# Nanobody variants against a DUF7674 domain-containing protein

The target was a DUF7674 domain-containing protein from Promicromonospora citrea.

Target sequence: MNSAERTVVDLVREIPYFEDVLLAHSFAPDVVLPHVFFSLVLEEVMADFNSSANSFDRAALFAFLERCLAGRQEEVVEVVTTSFIDDLPWPGQEGEEIVDELPPLLAEEYRRSHSTG

Starting nanobody, numbered sequentially along the chain: QVQLVESGGGLVQAGGSLRLSCAASGFSDDIFAMAWYRQAPGKEREWVAAIIPELDLIRYADSVKGRFTISRDNAKNTVYLQMNSLKPEDTAVYYCNVTRPASGGRTDSYWGQGTQVTVSA

In silico complex, binder last:
């Protein structure tokens, strides 16, 4: 199990809300499971934010992702960046206010990938 | 050589029980997830139960909850499906699926040949 796959397991262990997301995609052939998983985590985050549902601890999730970036493991940074951060709303899109909730490393990476210039 | 062998299928009357086994050989300590699927004649293959051992995560399809139990032998790469209170609608070929990590973050998926379960009224 590589570091990105380990990170998926660690996230689900810390935040069990995502157990069903993981299980539903653990049997699909020819997918890159960490990328699929984090893309679906983002979908849940945005649905929860936009509906104000408060279905899970979003701050704990962002803290987990912040630690992922701080750890600087290449596979982990890549999957968090490309499958979560890069797909956050652009300025002017629905839900862009979620950016105000990002810890510093996530916020810096968001600005890098969502530059308006 | 990776190999999955299901066994334990057969003909049983409604209300009866069967225990299916899936022996996985050629895997080291790299199994990620194990599942049972079934396919009835003229229908699509459907998920029945799954286990992700590292998380102790077990889930069932709604149609089998309370009647079926998935388990794993800790000393072997063998997964079981205990089927109780069987109904005619449980009639299907039952397939074992096992996954493990592959290069590039991909997941390899392996299927057994299936074992027939027939539940008579």

All structures and binding effects described here, however plausible, were computed rather than measured.

## F32->L / G105->K

Binder F32, in CDR1, lay against target M1, S26 and L33, while G105, in CDR3, formed a backbone hydrogen bond with target L33. The variant was predicted to diminish binding sharply, so the starting sequence remained the working design. No reliable complex emerged. Leucine may have underfilled the ring's space, or lysine may have crowded the loop.

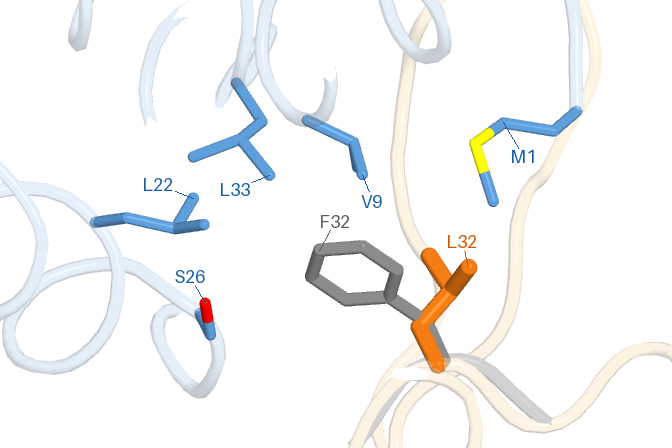
F32->L is overlaid on the earlier pose near target M1, S26 and L33, with the old side chain gray, the new one orange and target residues blue. Only one of the repeated predictions is pictured each time, with dashes for its possible hydrogen bonds; the text goes by what most predictions agree on, which may be fewer bonds.

## I52->D / N97->R

In CDR2, I52 rested on target L22 and L23, whereas N97 in CDR3 only grazed target F27. A large loss of binding was predicted, and the variant could not be docked with confidence. Both edits placed charge beside hydrophobic residues, where shedding water would probably be costly.

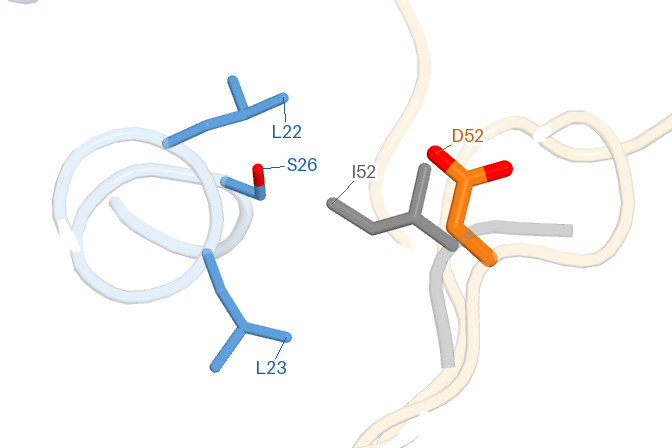
I52->D is overlaid on the earlier pose beside target L22, L23 and S26.

## F32->L / G105->S

Leucine again replaced the ring contacting target M1, S26 and L33, this time with serine at the glycine bonded to target L33. This pair was predicted to diminish binding greatly. Its placement was uncertain, which suggested that lysine's bulk alone did not account for the earlier loss.

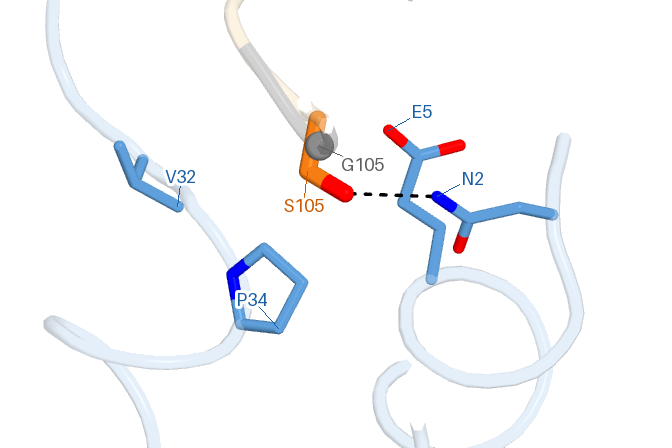
G105->S is shown with target N2, E5, V32 and P34.

## I52->V / L55->G

These edits trimmed CDR2, where I52 touched target L22 and L23 and L55 covered target V9, V12 and R13. Predicted binding fell steeply, and no dependable pose was found. Removing carbon from both positions probably left the hydrophobic face of the target helices poorly covered.

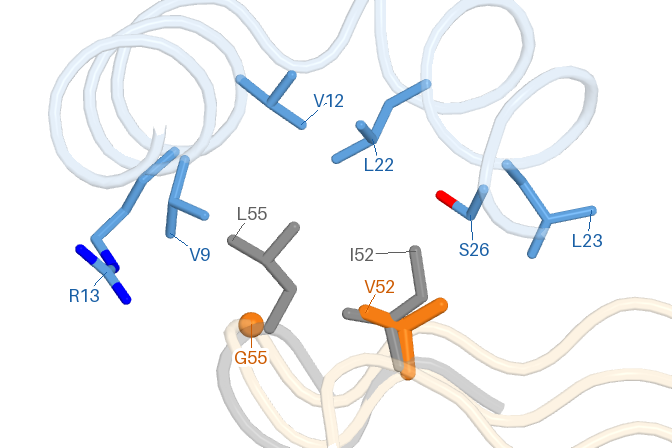
I52->V / L55->G is overlaid on the earlier pose near target V9, V12, R13, L22 and L23.

## A102->Y / G105->V

Within CDR3, A102 brushed target E5, and G105 held the backbone of target L33. The substitutions were predicted to diminish binding strongly.

Y102 reached target N2, E5, V32 and P34 and made a backbone hydrogen bond to E5, but V105 lost the L33 bond and merely skimmed target V32. Binder F32 and T99 also lost their interactions with target S26, and R106 its bond to target D30. The added bulk apparently disturbed more than it secured.

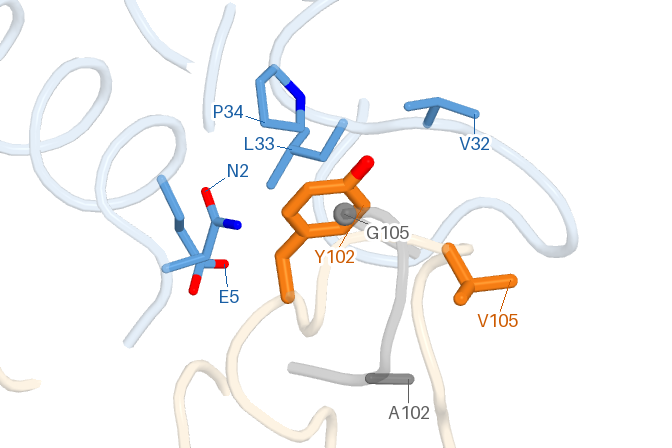
A102->Y / G105->V is shown near target N2, E5, V32, L33 and P34, with the old binder laid onto the new pose.

## F32->L / E54->D

The edit to F32, the neighbor of target M1, S26 and L33, was combined with a shorter acid at E54, which formed salt bridges with target R6 and R13 and touched V9. The variant was predicted to diminish binding severely. No trustworthy pose resulted. Aspartate may have fallen short of the arginines, although F32->L, now common to several such losses, could have been sufficient.

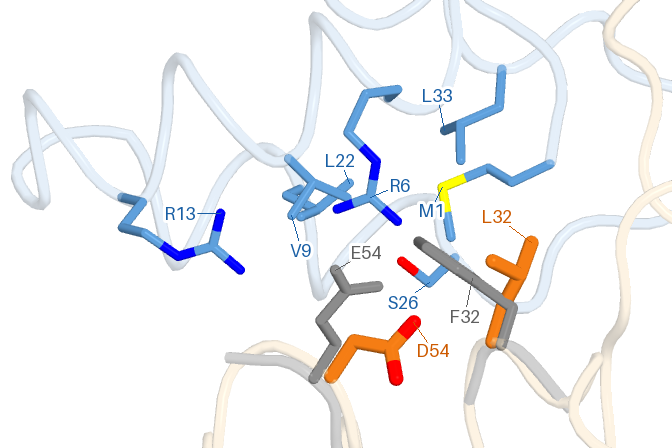
F32->L / E54->D is overlaid on the earlier pose among target M1, R6, R13, S26 and L33.

## L55->S / T99->V

Binder L55 lay across target V9, V12 and R13, and T99 in CDR3 contacted target F27 and hydrogen-bonded to the backbone of S26. The prediction was a major drop in binding, with no well-defined complex. Serine gave up hydrophobic surface and valine gave up a hydroxyl, and this variant could not separate the two.

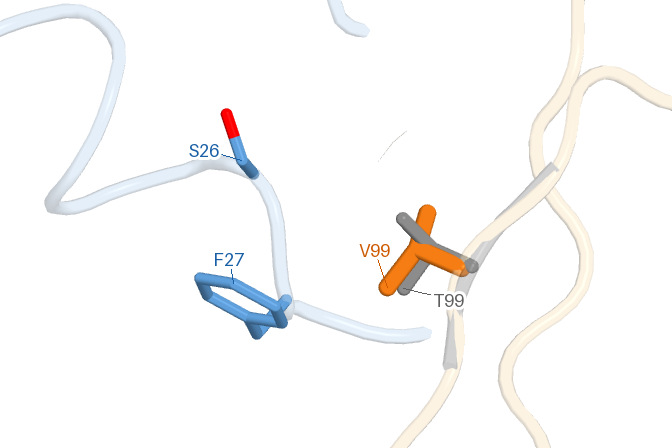
T99->V is overlaid on the earlier pose next to target S26 and F27.

## A102->L / R106->K

A102 made marginal contact with target E5, while R106 in CDR3 leaned on target V32 and bonded to the backbone of D30. The pair was predicted to diminish binding, though less drastically than the preceding variants.

L102 added no firm contact, and K106 kept V32 but lost the D30 bond. Binder T107 gained hydrogen bonds to target A28 and V31 and contact with L33, so the loop seemed to resettle without recovering the loss.

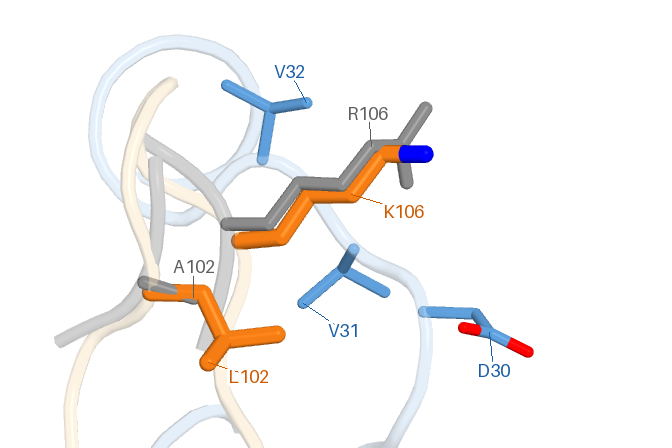
A102->L / R106->K is shown with target D30, V31 and V32.

## G105->N / T107->V

G105 paired with the backbone of target L33, and T107 in CDR3 sat loosely along target S26, A28 to V31 and L33. Binding was predicted to diminish markedly.

N105 nevertheless kept the backbone bond, added a hydrogen bond to target N2 and touched P34. V107 met target L33, and binder E54 reached target M1. These contacts did not explain the outcome, although a loop shape that favors glycine was one possibility.

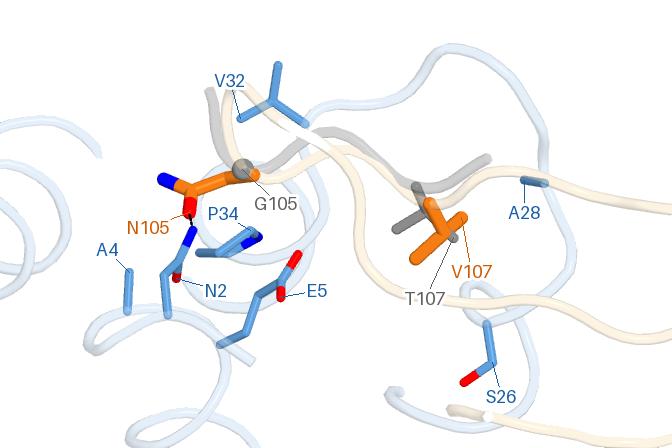
G105->N / T107->V is shown with target N2, E5, S26, A28, V32 and P34.

## T99->V / T107->L

Both threonines became aliphatic: T99, which touched target F27 and bonded to S26, and T107, which lightly bordered the target loop from S26 to L33. The variant was predicted to boost binding and became the working design.

V99 retained F27 without the hydrogen bond, L107 settled against target S26 and L33, and binder F32 gained target V9. Better hydrophobic burial was the likely benefit, though neither edit was isolated. The tolerance of valine here pointed to L55->S as the liability in the earlier pairing.

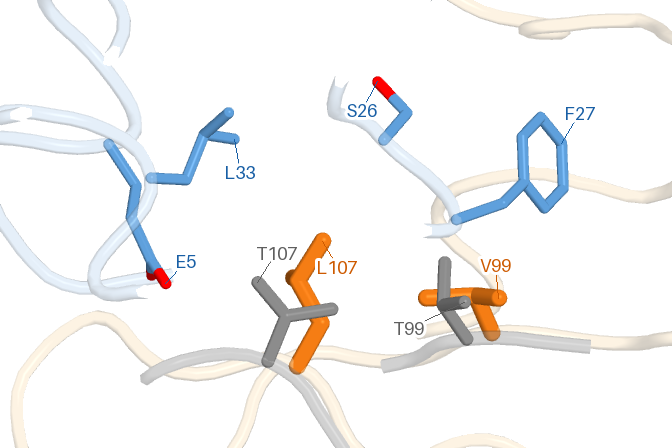
T99->V / T107->L is shown with target E5, S26, F27 and L33.

## L55->I / L107->Y

In the new working design, L55 contacted target V9, V12 and R13, and L107 contacted target S26 and L33. These edits were predicted to diminish binding substantially. The binder had no convincing placement. Isoleucine branches closer to the backbone and tyrosine is larger, so either could have spoiled a close fit.

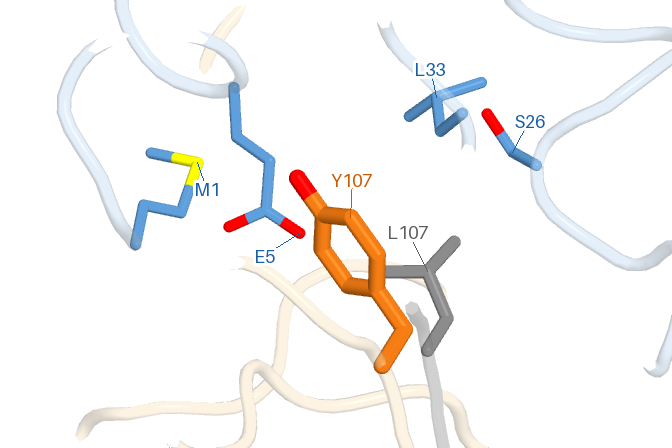
L107->Y is overlaid on the earlier pose near target M1, E5, S26 and L33.

## L55->F / A102->P

A ring replaced L55 against target V9, V12 and R13, and proline replaced A102 at the fringe of target E5. Predicted binding declined heavily, leaving the pose unresolved. Phenylalanine may have been too large for the site, while proline may have restricted the CDR3 backbone.

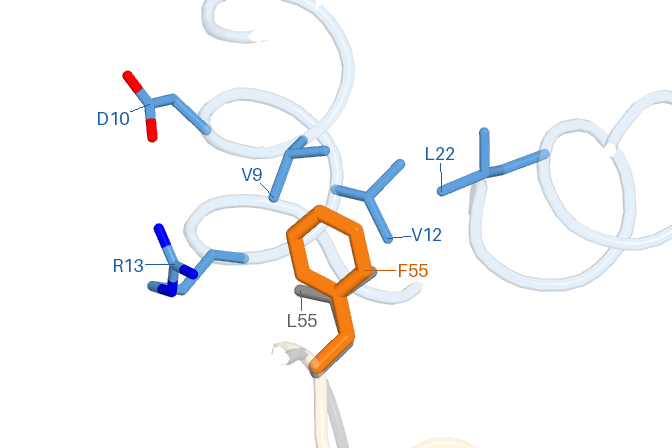
L55->F is overlaid on the earlier pose beside target V9, V12, R13 and L22.

## R59->L / L107->Y

R59 in CDR2 formed salt bridges with target E19 and D20 and lay on L23, while L107 adjoined target S26 and L33. The combination was predicted to diminish binding by a wide margin and gave no reliable docking. Leucine could not pair with the acidic residues, but L107->Y had already accompanied a similar loss, so the cause was ambiguous.

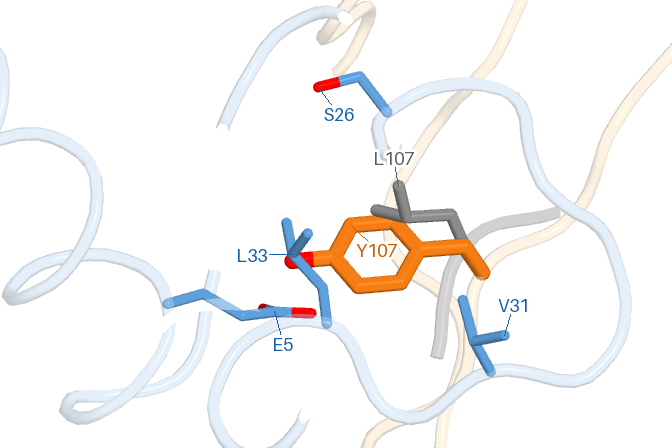
L107->Y is overlaid on the earlier pose with target E5, S26, V31 and L33.

## A102->V / G105->I

Branched side chains were introduced at A102, just within reach of target E5, and at G105, the backbone partner of target L33. A steep reduction in binding was predicted, with no credible complex. Every replacement of G105 had now accompanied a large loss, consistent with a need for glycine's small size or backbone freedom.

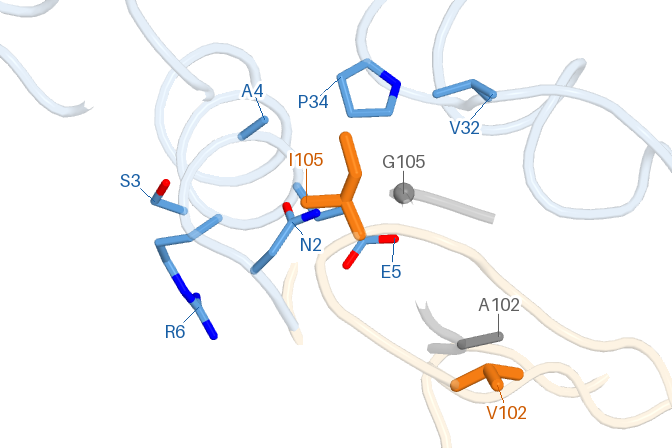
A102->V / G105->I is overlaid on the earlier pose near target N2, E5, V32 and P34.

## I52->L / L107->I

Each residue was exchanged for its isomer, I52 against target L22 and L23, and L107 against target S26 and L33. The swap was predicted to diminish binding greatly. No pose could be assigned with confidence. Because size and hydrophobicity were preserved, side-chain shape probably mattered at one or both sites.

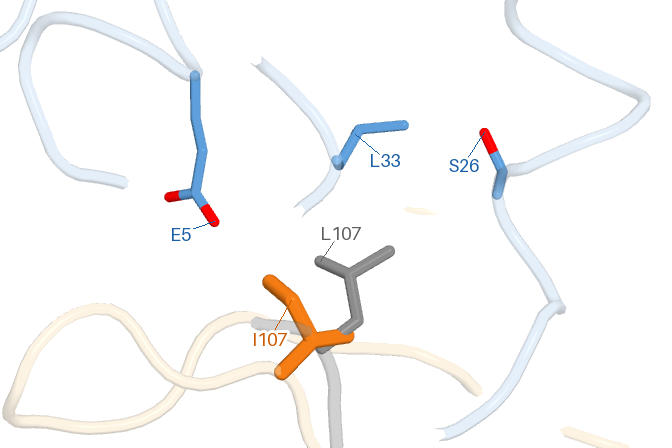
L107->I is overlaid on the earlier pose near target E5, S26 and L33.

## L55->Y / R106->P

L55 covered target V9, V12 and R13, and R106 in the working design rested on target V32. This variant was predicted to diminish binding sharply, and its orientation was uncertain. Proline may have distorted CDR3, but the recurring losses with smaller, isomeric and aromatic residues at position 55 also suggested a specific fit for leucine.

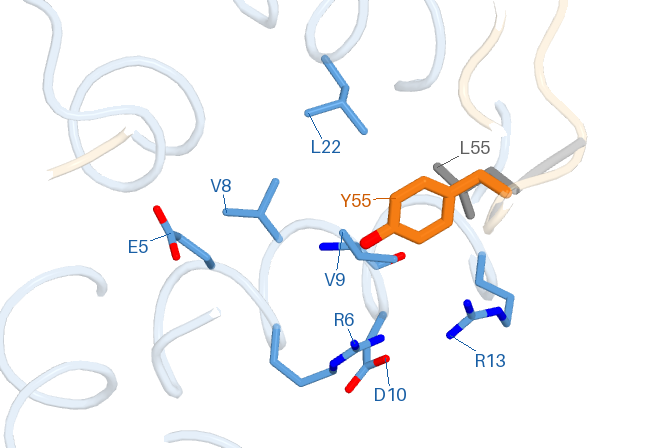
L55->Y is overlaid on the earlier pose near target R6, V9, R13 and L22.

## I58->T / P101->F

I58 in CDR2 had no persistent target contact, and P101 in CDR3 touched target M1. The edits were predicted to boost binding, and both were carried into the working design.

F101 spanned target M1, E5 and L33, while T58 still made no lasting contact. Binder F32 exchanged target M1 and V9 for L22. The new ring plausibly filled space beside the target's N-terminus, although an indirect contribution from T58 could not be excluded.

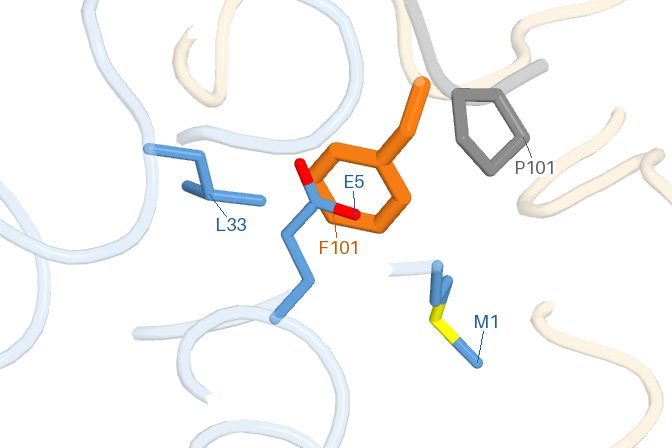
P101->F is shown with target M1, E5 and L33.

## A33->G / L107->I

A33 in CDR1 lay against target F27, and L107 against target S26 and L33. Binding was predicted to stay essentially unchanged, and the working design was retained.

G33 kept only a faint contact with F27, and I107 held L33 but not S26. Binder F32 regained target M1 and V9, perhaps compensating. Since isoleucine was tolerated at 107 here, I52->L was the likelier cause of the loss in the isomer swap.

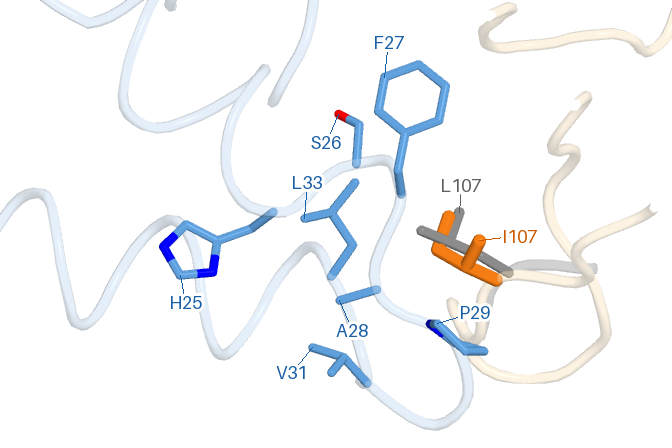
L107->I is shown with target S26, F27, V31 and L33.

## Final design and interface preferences

The best design carried I58->T / T99->V / P101->F / T107->L and was predicted to bind better than the starting nanobody, with a confidently modelled interface.

Final sequence: QVQLVESGGGLVQAGGSLRLSCAASGFSDDIFAMAWYRQAPGKEREWVAAIIPELDLTRYADSVKGRFTISRDNAKNTVYLQMNSLKPEDTAVYYCNVVRFASGGRLDSYWGQGTQVTVSA

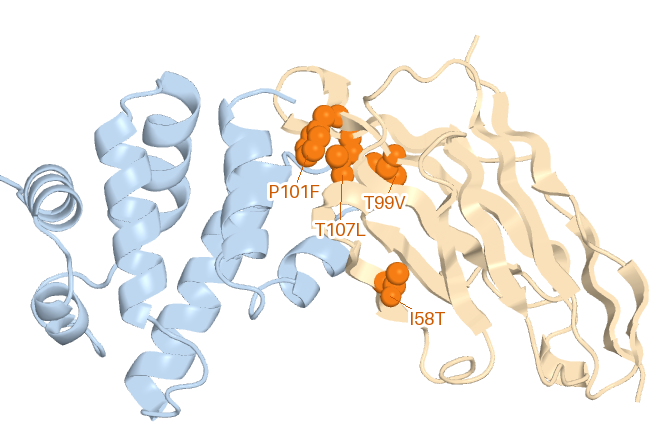
The final complex is shown with the target pale blue, the binder pale orange and the side chains that differ from the start as orange spheres.

The predictions favored a hydrophobic center with complementary charges at its edge. Binder A33, A35, A50 and V99 surrounded target F27 with compact nonpolar side chains, and the F32 ring met target L22, S26 and L33. Along the target helices, I52 and L57 covered L23, and L55 covered V9, V12 and R13. An acid at binder 54 faced target R6 and R13, and a base at 59 faced target E19 and D20.

In CDR3, the favored arrangement was an aromatic ring at 101 against target M1, E5 and L33, and leucine or possibly isoleucine at 107 against target L33. Glycine at 105 supplied backbone hydrogen bonds to target E5 and L33.

Because edits were always paired, individual preferences remained inferences. The predictions argued against replacing binder F32, I52, L55 or G105, even conservatively, and against enlarging A102 or placing tyrosine at 107. More tentatively, they disfavored altering E54, R59 or R106, or putting charge beside the target's hydrophobic patch.